The chemical problem on this face of the glycine cleavage system H protein is that glutamates and aspartates lie right beside valines, an isoleucine and a tyrosine. Covering nonpolar side chains is generally favorable, but burying a carboxylate strips away its water, at a cost that a polar partner can offset.

The target sequence: MSLVCRRIVQNLTTINFTRQLAVTHRQLNLLFTDDHEWVKVENGVALIGISQHAADALGDIVYVELPEVGDEVEKGDDIGVIESVKSVGNIISPVSGEITEINEELADDASTINRAPYDDGWLVKVTVTDDTELEGLMDEETYAEFCAEEDN

The starting design, a 66-residue minibinder: PPLPPQEYWLPFDPELQEIRAKIRATRRAIRTADPGEARELRKELREYFKQYKEVVERKIREAEQQ

Modelled complex:
Amino acid sequence: MSLVCRRIVQNLTTINFTRQLAVTHRQLNLLFTDDHEWVKVENGVALIGISQHAADALGDIVYVELPEVGDEVEKGDDIGVIESVKSVGNIISPVSGEITEINEELADDASTINRAPYDDGWLVKVTVTDDTELEGLMDEETYAEFCAEEDN
Amino acid sequence: PPLPPQEYWLPFDPELQEIRAKIRATRRAIRTADPGEARELRKELREYFKQYKEVVERKIREAEQQ
């Protein structure tokens, strides 16, 4: 293999790593709480849901009590409830701000959270008032380690 | 233990609906409260969510005993 071929492969690998990092960074831009909520922030708006781990632990979700648009929340507040056939979990806000959107589709089919917790199963959007609150949250790798230790 | 039966109707339970109404009313009050009032209302809201969870857990436990 010539050095030219190696450089071309490294450039393609770098481009793929950048694209992989952008996709992985979008997933690694998911931040997690120790209460099993995930957060994705874009342009000062936090999209919030529960992790796959939490959805699996709850079982078949049958009801979600969400806040209303315009509600003011603070980090650590109870903002809603997720009920399954066997258990109940409180939704704890990972950030402070104003609720600007709720996922109204969950009123018709709460089990969407089980099927797609990071996609269609999102819960609320919050316009963030203090983005420093994100600094203490876990990335996906740290959250996976947290879940593994919690299960042991 | 077995899963709670579908007829539990947790989404329609009248005791839970009463607590949901209190939660919704308290959140609406927080929207227009000054910071001191909002802080106290958030404490009450936390108690309502605690009550809600306790009621759901009790109802699940009662179903498992039947």

The binder meets the site with two helices and a loop. All structures and outcomes here are computed from models of that interface, with nothing measured. Each candidate is made from the best design so far, the parent, and compared with it. Residues belong to the binder unless marked as the target's.

It seems from the prediction that the R27I variant binds much less strongly than the parent. R27, on helix 1, lies against target P67, forms a salt bridge with target D71 and hydrogen-bonds to the backbone of target I79. Isoleucine can supply neither polar interaction, which may be why the model no longer places the binder reliably.

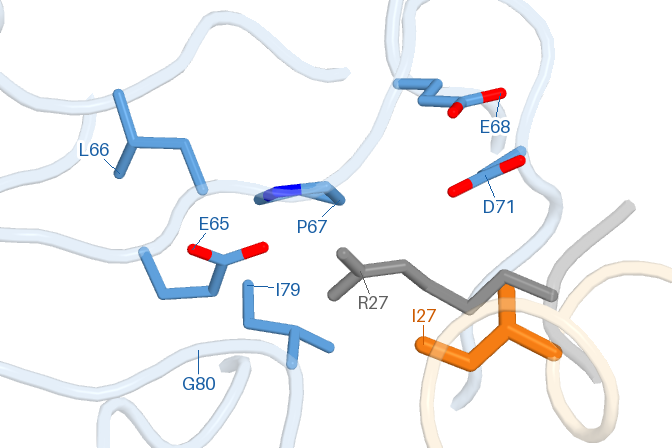
R27I near target P67, D71 and I79, with the old side chain gray, the new one orange and target residues blue. Dashes in these pictures mark polar contacts in a single prediction; the text goes by what most predictions agree on, which may be fewer bonds.

With P4D, R28P and K53L in place, predicted binding falls sharply. Loop residue P4 has no lasting contact, R28 on helix 1 pairs with target E68, and K53 on helix 2 rests against target V88. No dependable complex emerges. Proline removes a charge and may disrupt the helix, but its effect can't be separated from the others.

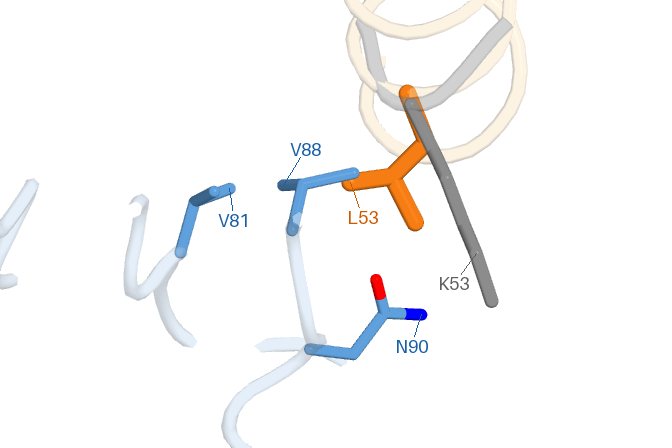
K53L with target V81, V88 and N90.

Introduce L10M and what you get is an improvement in predicted binding. In the loop, L10 only grazes target E83, whereas the longer, more flexible methionine settles against it. Q6 also gains a hydrogen bond to the backbone of target V85, so a better-seated loop is a plausible reason. This candidate becomes the parent.

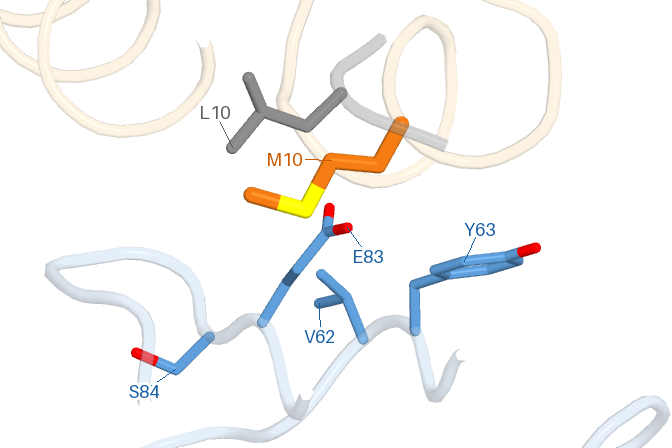
L10M with target V62, Y63, E83 and S84.

Note on I60V: predicted binding goes down a long way. I60, on helix 2, covers target loop residues K86 and S87. Valine is one carbon shorter and reaches only the lysine, suggesting that coverage of this loop matters.

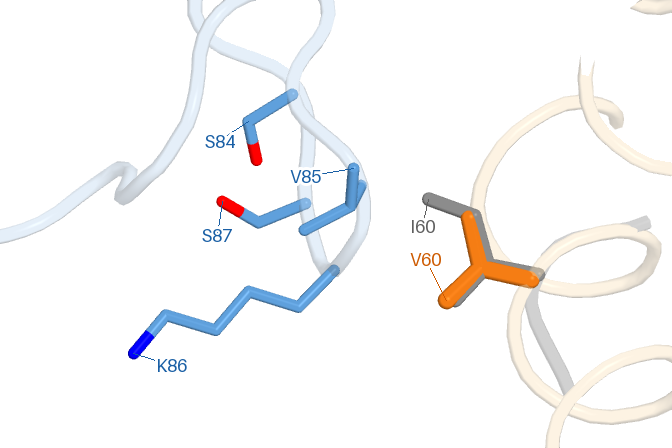
I60V beside target V85, K86 and S87.

For binding to the target, I60Y is predicted to be harmful. Tyrosine keeps isoleucine's contacts, adds target V85 and hydrogen-bonds to the backbone of target S84. However, V56 loses target E83, E57 loses target V88 and the Q6 hydrogen bond disappears. The ring's local gains seem to come at its neighbors' expense.

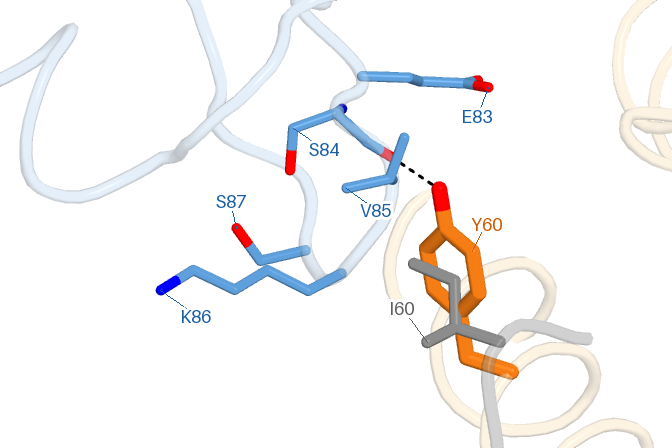
I60Y with target S84, V85, K86 and S87.

The variant with P4I, E7Y and I60M seems, as modelled, to bind less strongly than the parent. Position 4 stays unengaged, Y7 gives the loop new contacts with target V62 and V85, and M60 touches the same residues as isoleucine. The Q6 hydrogen bond and the contact of V56 with target E83 are lost, though no single change can be blamed.

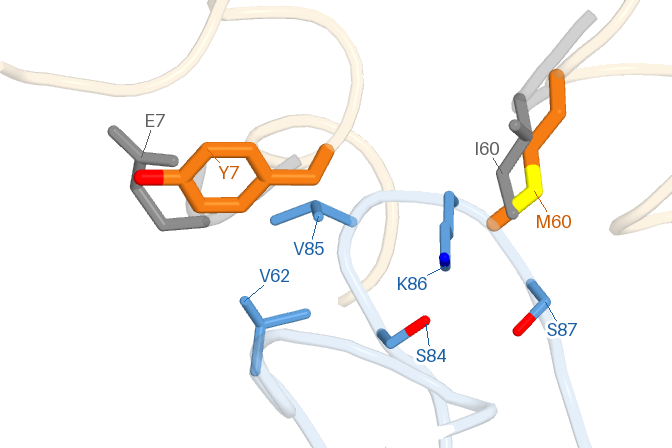
I60M and E7Y with target V62, V85, K86 and S87.

With I23K, Y52F and V56F in place, predicted binding rises substantially. On helix 1, the previously unengaged position 23 now forms a salt bridge with target E65. On helix 2, F52 gives up tyrosine's hydrogen bond to target E83 but still lies against that residue and target V81. F56 keeps valine's contacts with target E83 and V88 and extends to target S87.

Elsewhere, R24 comes up against target E68, while M10 loses target E83, and both the Q6 hydrogen bond and the one from R20 to target Y63 go. The added charge pair and broader aromatic cover could each help, so credit stays with the set. All three changes carry forward in the new parent.

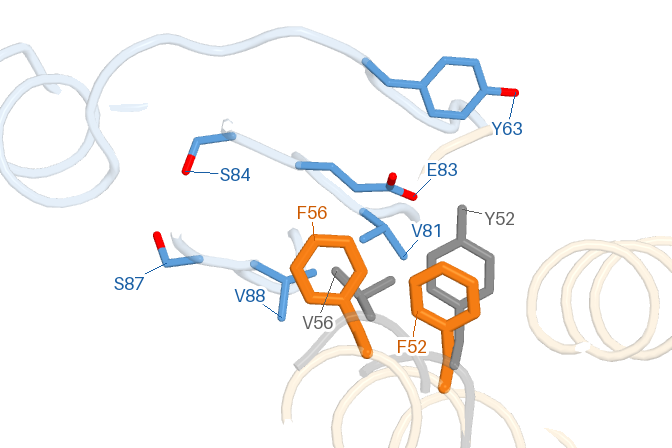
Y52F and V56F with target V81, E83, S87 and V88.

Introduce P11S and you get essentially no shift in predicted binding. Proline in this loop leans on target Y63, and serine makes no lasting contact, so that interaction looks dispensable. The parent stays.

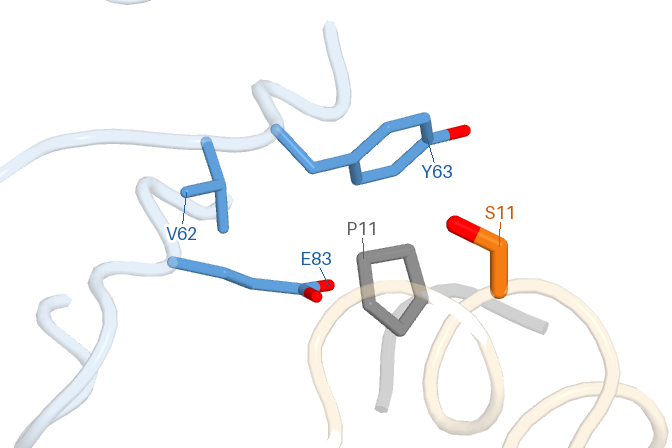
P11S with target V62, Y63 and E83.

Note on R20S, F49Q and K53E: predicted binding goes down steeply. R20, on helix 1, touches target Y63 and forms salt bridges with target E65 and E83. F49, on helix 2, spans target D78 through V81, while K53 only skims target V88 and N90. The binder's placement becomes uncertain, plausibly because it loses positive charge and a broad ring while bringing another acid to an acidic surface.

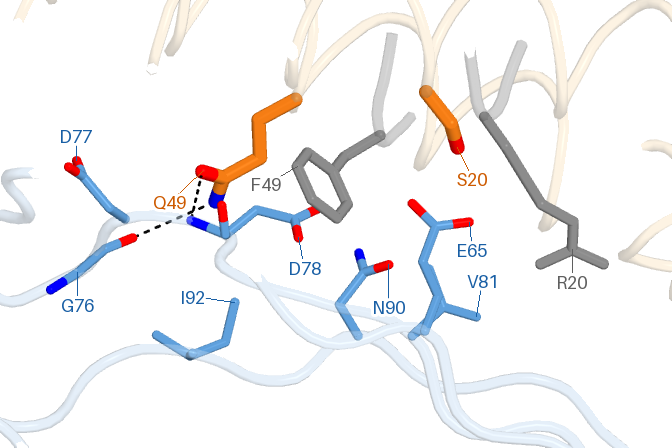
F49Q and R20S with target E65, D78, V81 and N90.

For binding to the target, F52H is predicted to be inconsequential. Histidine stays against target V81 and trades phenylalanine's packing with target E83 for a hydrogen bond. Either ring seems to suit this boundary between nonpolar and charged surface, and the parent keeps F52.

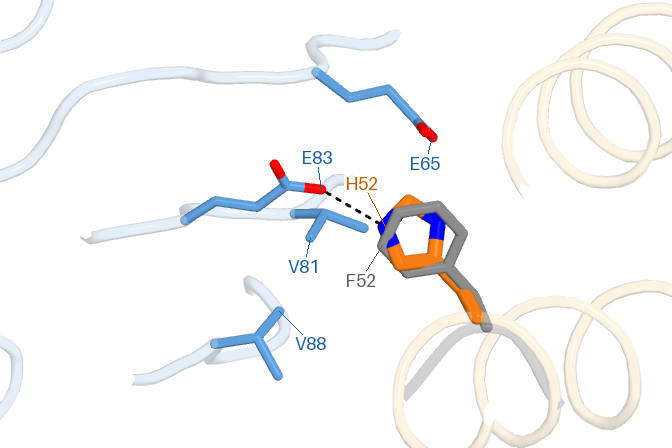
F52H with target V81, E83 and V88.

It seems the R20K, F56M and E57T variant binds far less strongly than the parent in the model. K20 hydrogen-bonds to target Y63 and touches target E65, but makes neither of arginine's salt bridges. M56 loses target S87, position 57 remains marginal, and P11 leaves target Y63. A new salt bridge from R24 to target E68 and closer contact between I60 and the target loop apparently don't compensate.

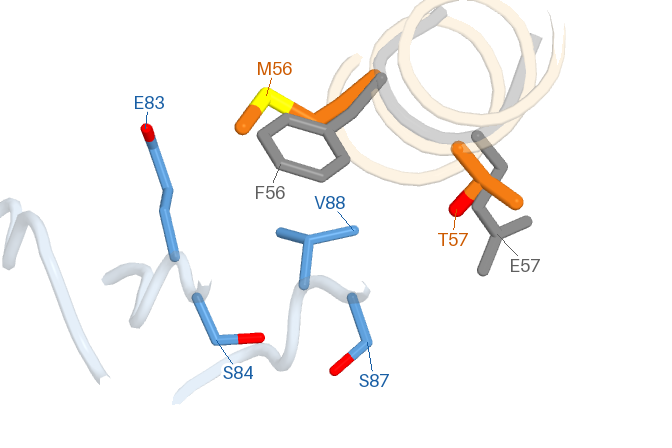
F56M and E57T with target E83, S87 and V88.

With K23R, F56I and I60S in place, predicted binding falls a long way. R23 keeps the pairing with target E65 and adds target D78 and V81. I56 loses target E83, and S60 touches target K86, which isoleucine only brushes in this parent. The whole binder shifts, gaining some contacts while R20 loses target Y63 and E65, so the cause is hard to localize.

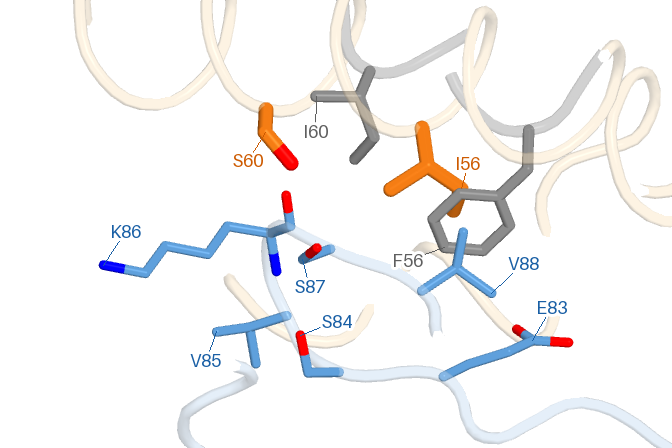
F56I and I60S with target E83, K86, S87 and V88.

Introduce R20W and what you get is a large decline in predicted binding. Tryptophan scarcely reaches target E65 and keeps none of arginine's other contacts, while R24 loses target E68. A bulky neutral ring appears poorly suited to a position between carboxylates.

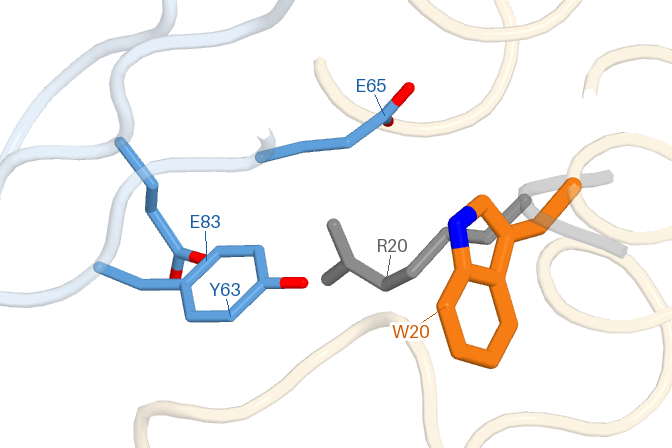
R20W with target Y63, E65 and E83.

Note on I30L: predicted binding stays put. Either side chain at this helix 1 position only grazes target E72. R42, on helix 2, loses its hydrogen bond to that residue's backbone at little apparent cost. The parent keeps I30.

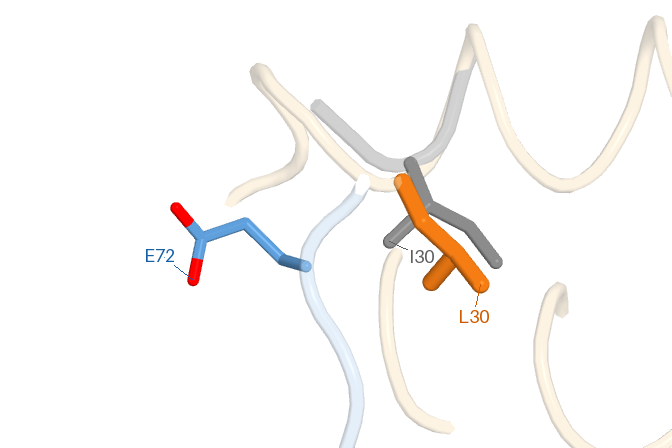
I30L beside target E72.

For binding to the target, R20F is predicted to be very harmful. Phenylalanine does lie against target E65, but the salt bridges and the contact with target Y63 are gone. Touching a glutamate seems a poor substitute for balancing its charge.

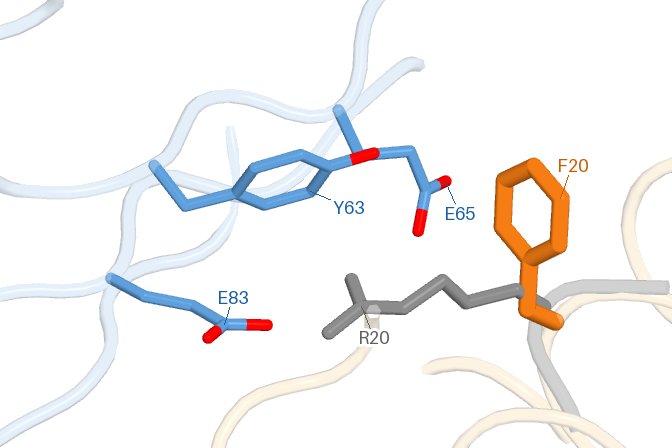
R20F with target Y63, E65 and E83.

The R42S, F56A and I60V variant seems, by prediction, to bind much less strongly than the parent. S42 gives up arginine's salt bridges with target E74 and D77 and its backbone hydrogen bond. A56 retains only target V88, and V60 touches target K86. Other contacts reshuffle, but thinner coverage at both ends of the helix 2 interface is a likely explanation.

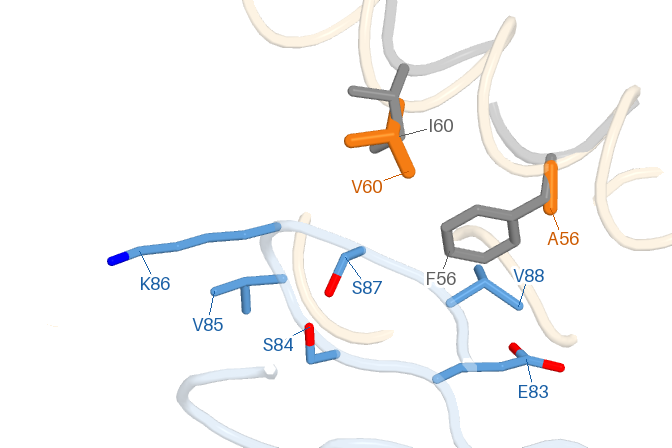
F56A and I60V with target E83, K86, S87 and V88.

With R20Q in place, predicted binding falls steeply. Glutamine touches target E65 but forms no salt bridge, and P11 and R24 lose target Y63 and E68 respectively. Since a polar neutral residue fares poorly just as the aromatics do, arginine's charge and reach are probably what count.

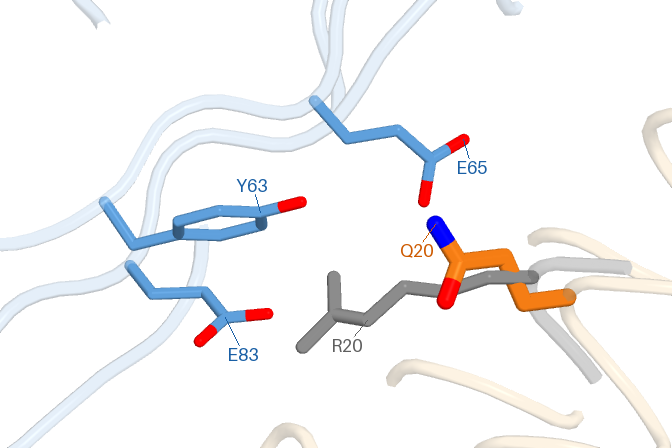
R20Q with target Y63, E65 and E83.

Introduce P11F, R24K and R46H and you get no real shift in predicted binding. F11 rests on target Y63 as proline does, K24 loosens the contact with target E68, and H46 on helix 2 turns a glancing contact with target D78 into a hydrogen bond. Gains elsewhere, including a salt bridge from R27 to target E65, bring no net benefit, and the parent stays.

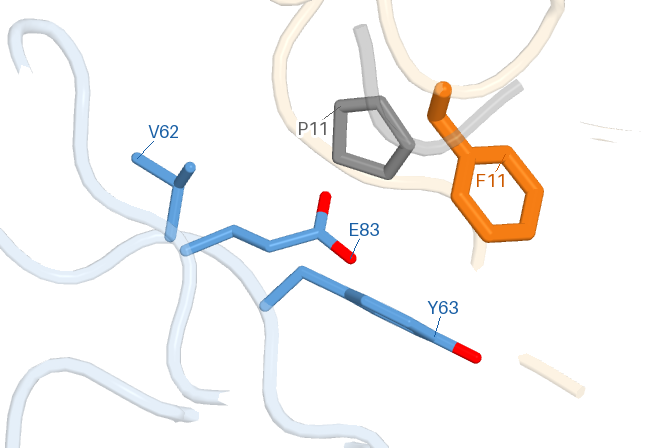
P11F with target V62, Y63 and E83.

The best design overall carries L10M, I23K, Y52F and V56F. It is predicted to bind far more strongly than the start, with a confidently modelled interface.

Its sequence: PPLPPQEYWMPFDPELQEIRAKKRATRRAIRTADPGEARELRKELREYFKQFKEVFERKIREAEQQ

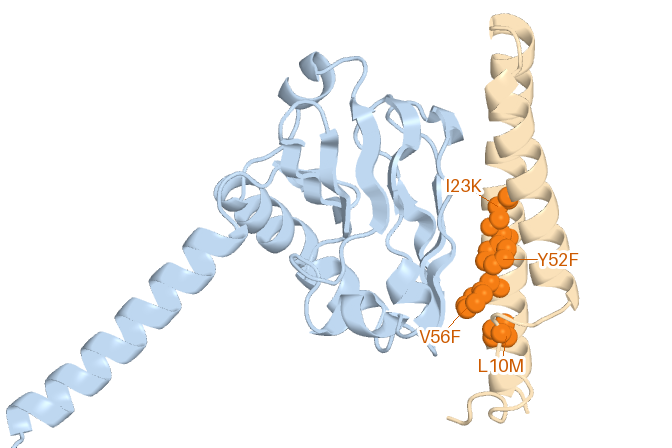
The final complex, with the target pale blue, the binder pale orange and side chains that differ from the start as orange spheres.

For this target, the predictions favor long, positively charged side chains facing the acids. The clearest cases are R20, bridging target E65 and E83, and R27, near target P67 and D71. K23 pairs with target E65, R28 and R31 with E68, R31 also with D71, and R42 with E74 and D77, though none of these binder positions is tested alone.

Along helix 2, the models favor rings at 49, 52 and 56, covering the stretch from target D78 to V88. Position 52 accepts phenylalanine or histidine, while the evidence for F49 and F56 comes from combined changes. Isoleucine is the best of the residues tried at 60. Positions 11 and 30 look tolerant, and M10 helps when introduced, although its contact doesn't persist.

The predictions argue against neutral replacements at 20, isoleucine at 27, and valine or tyrosine at 60. They also discourage accepting a new local contact when it displaces established ones nearby.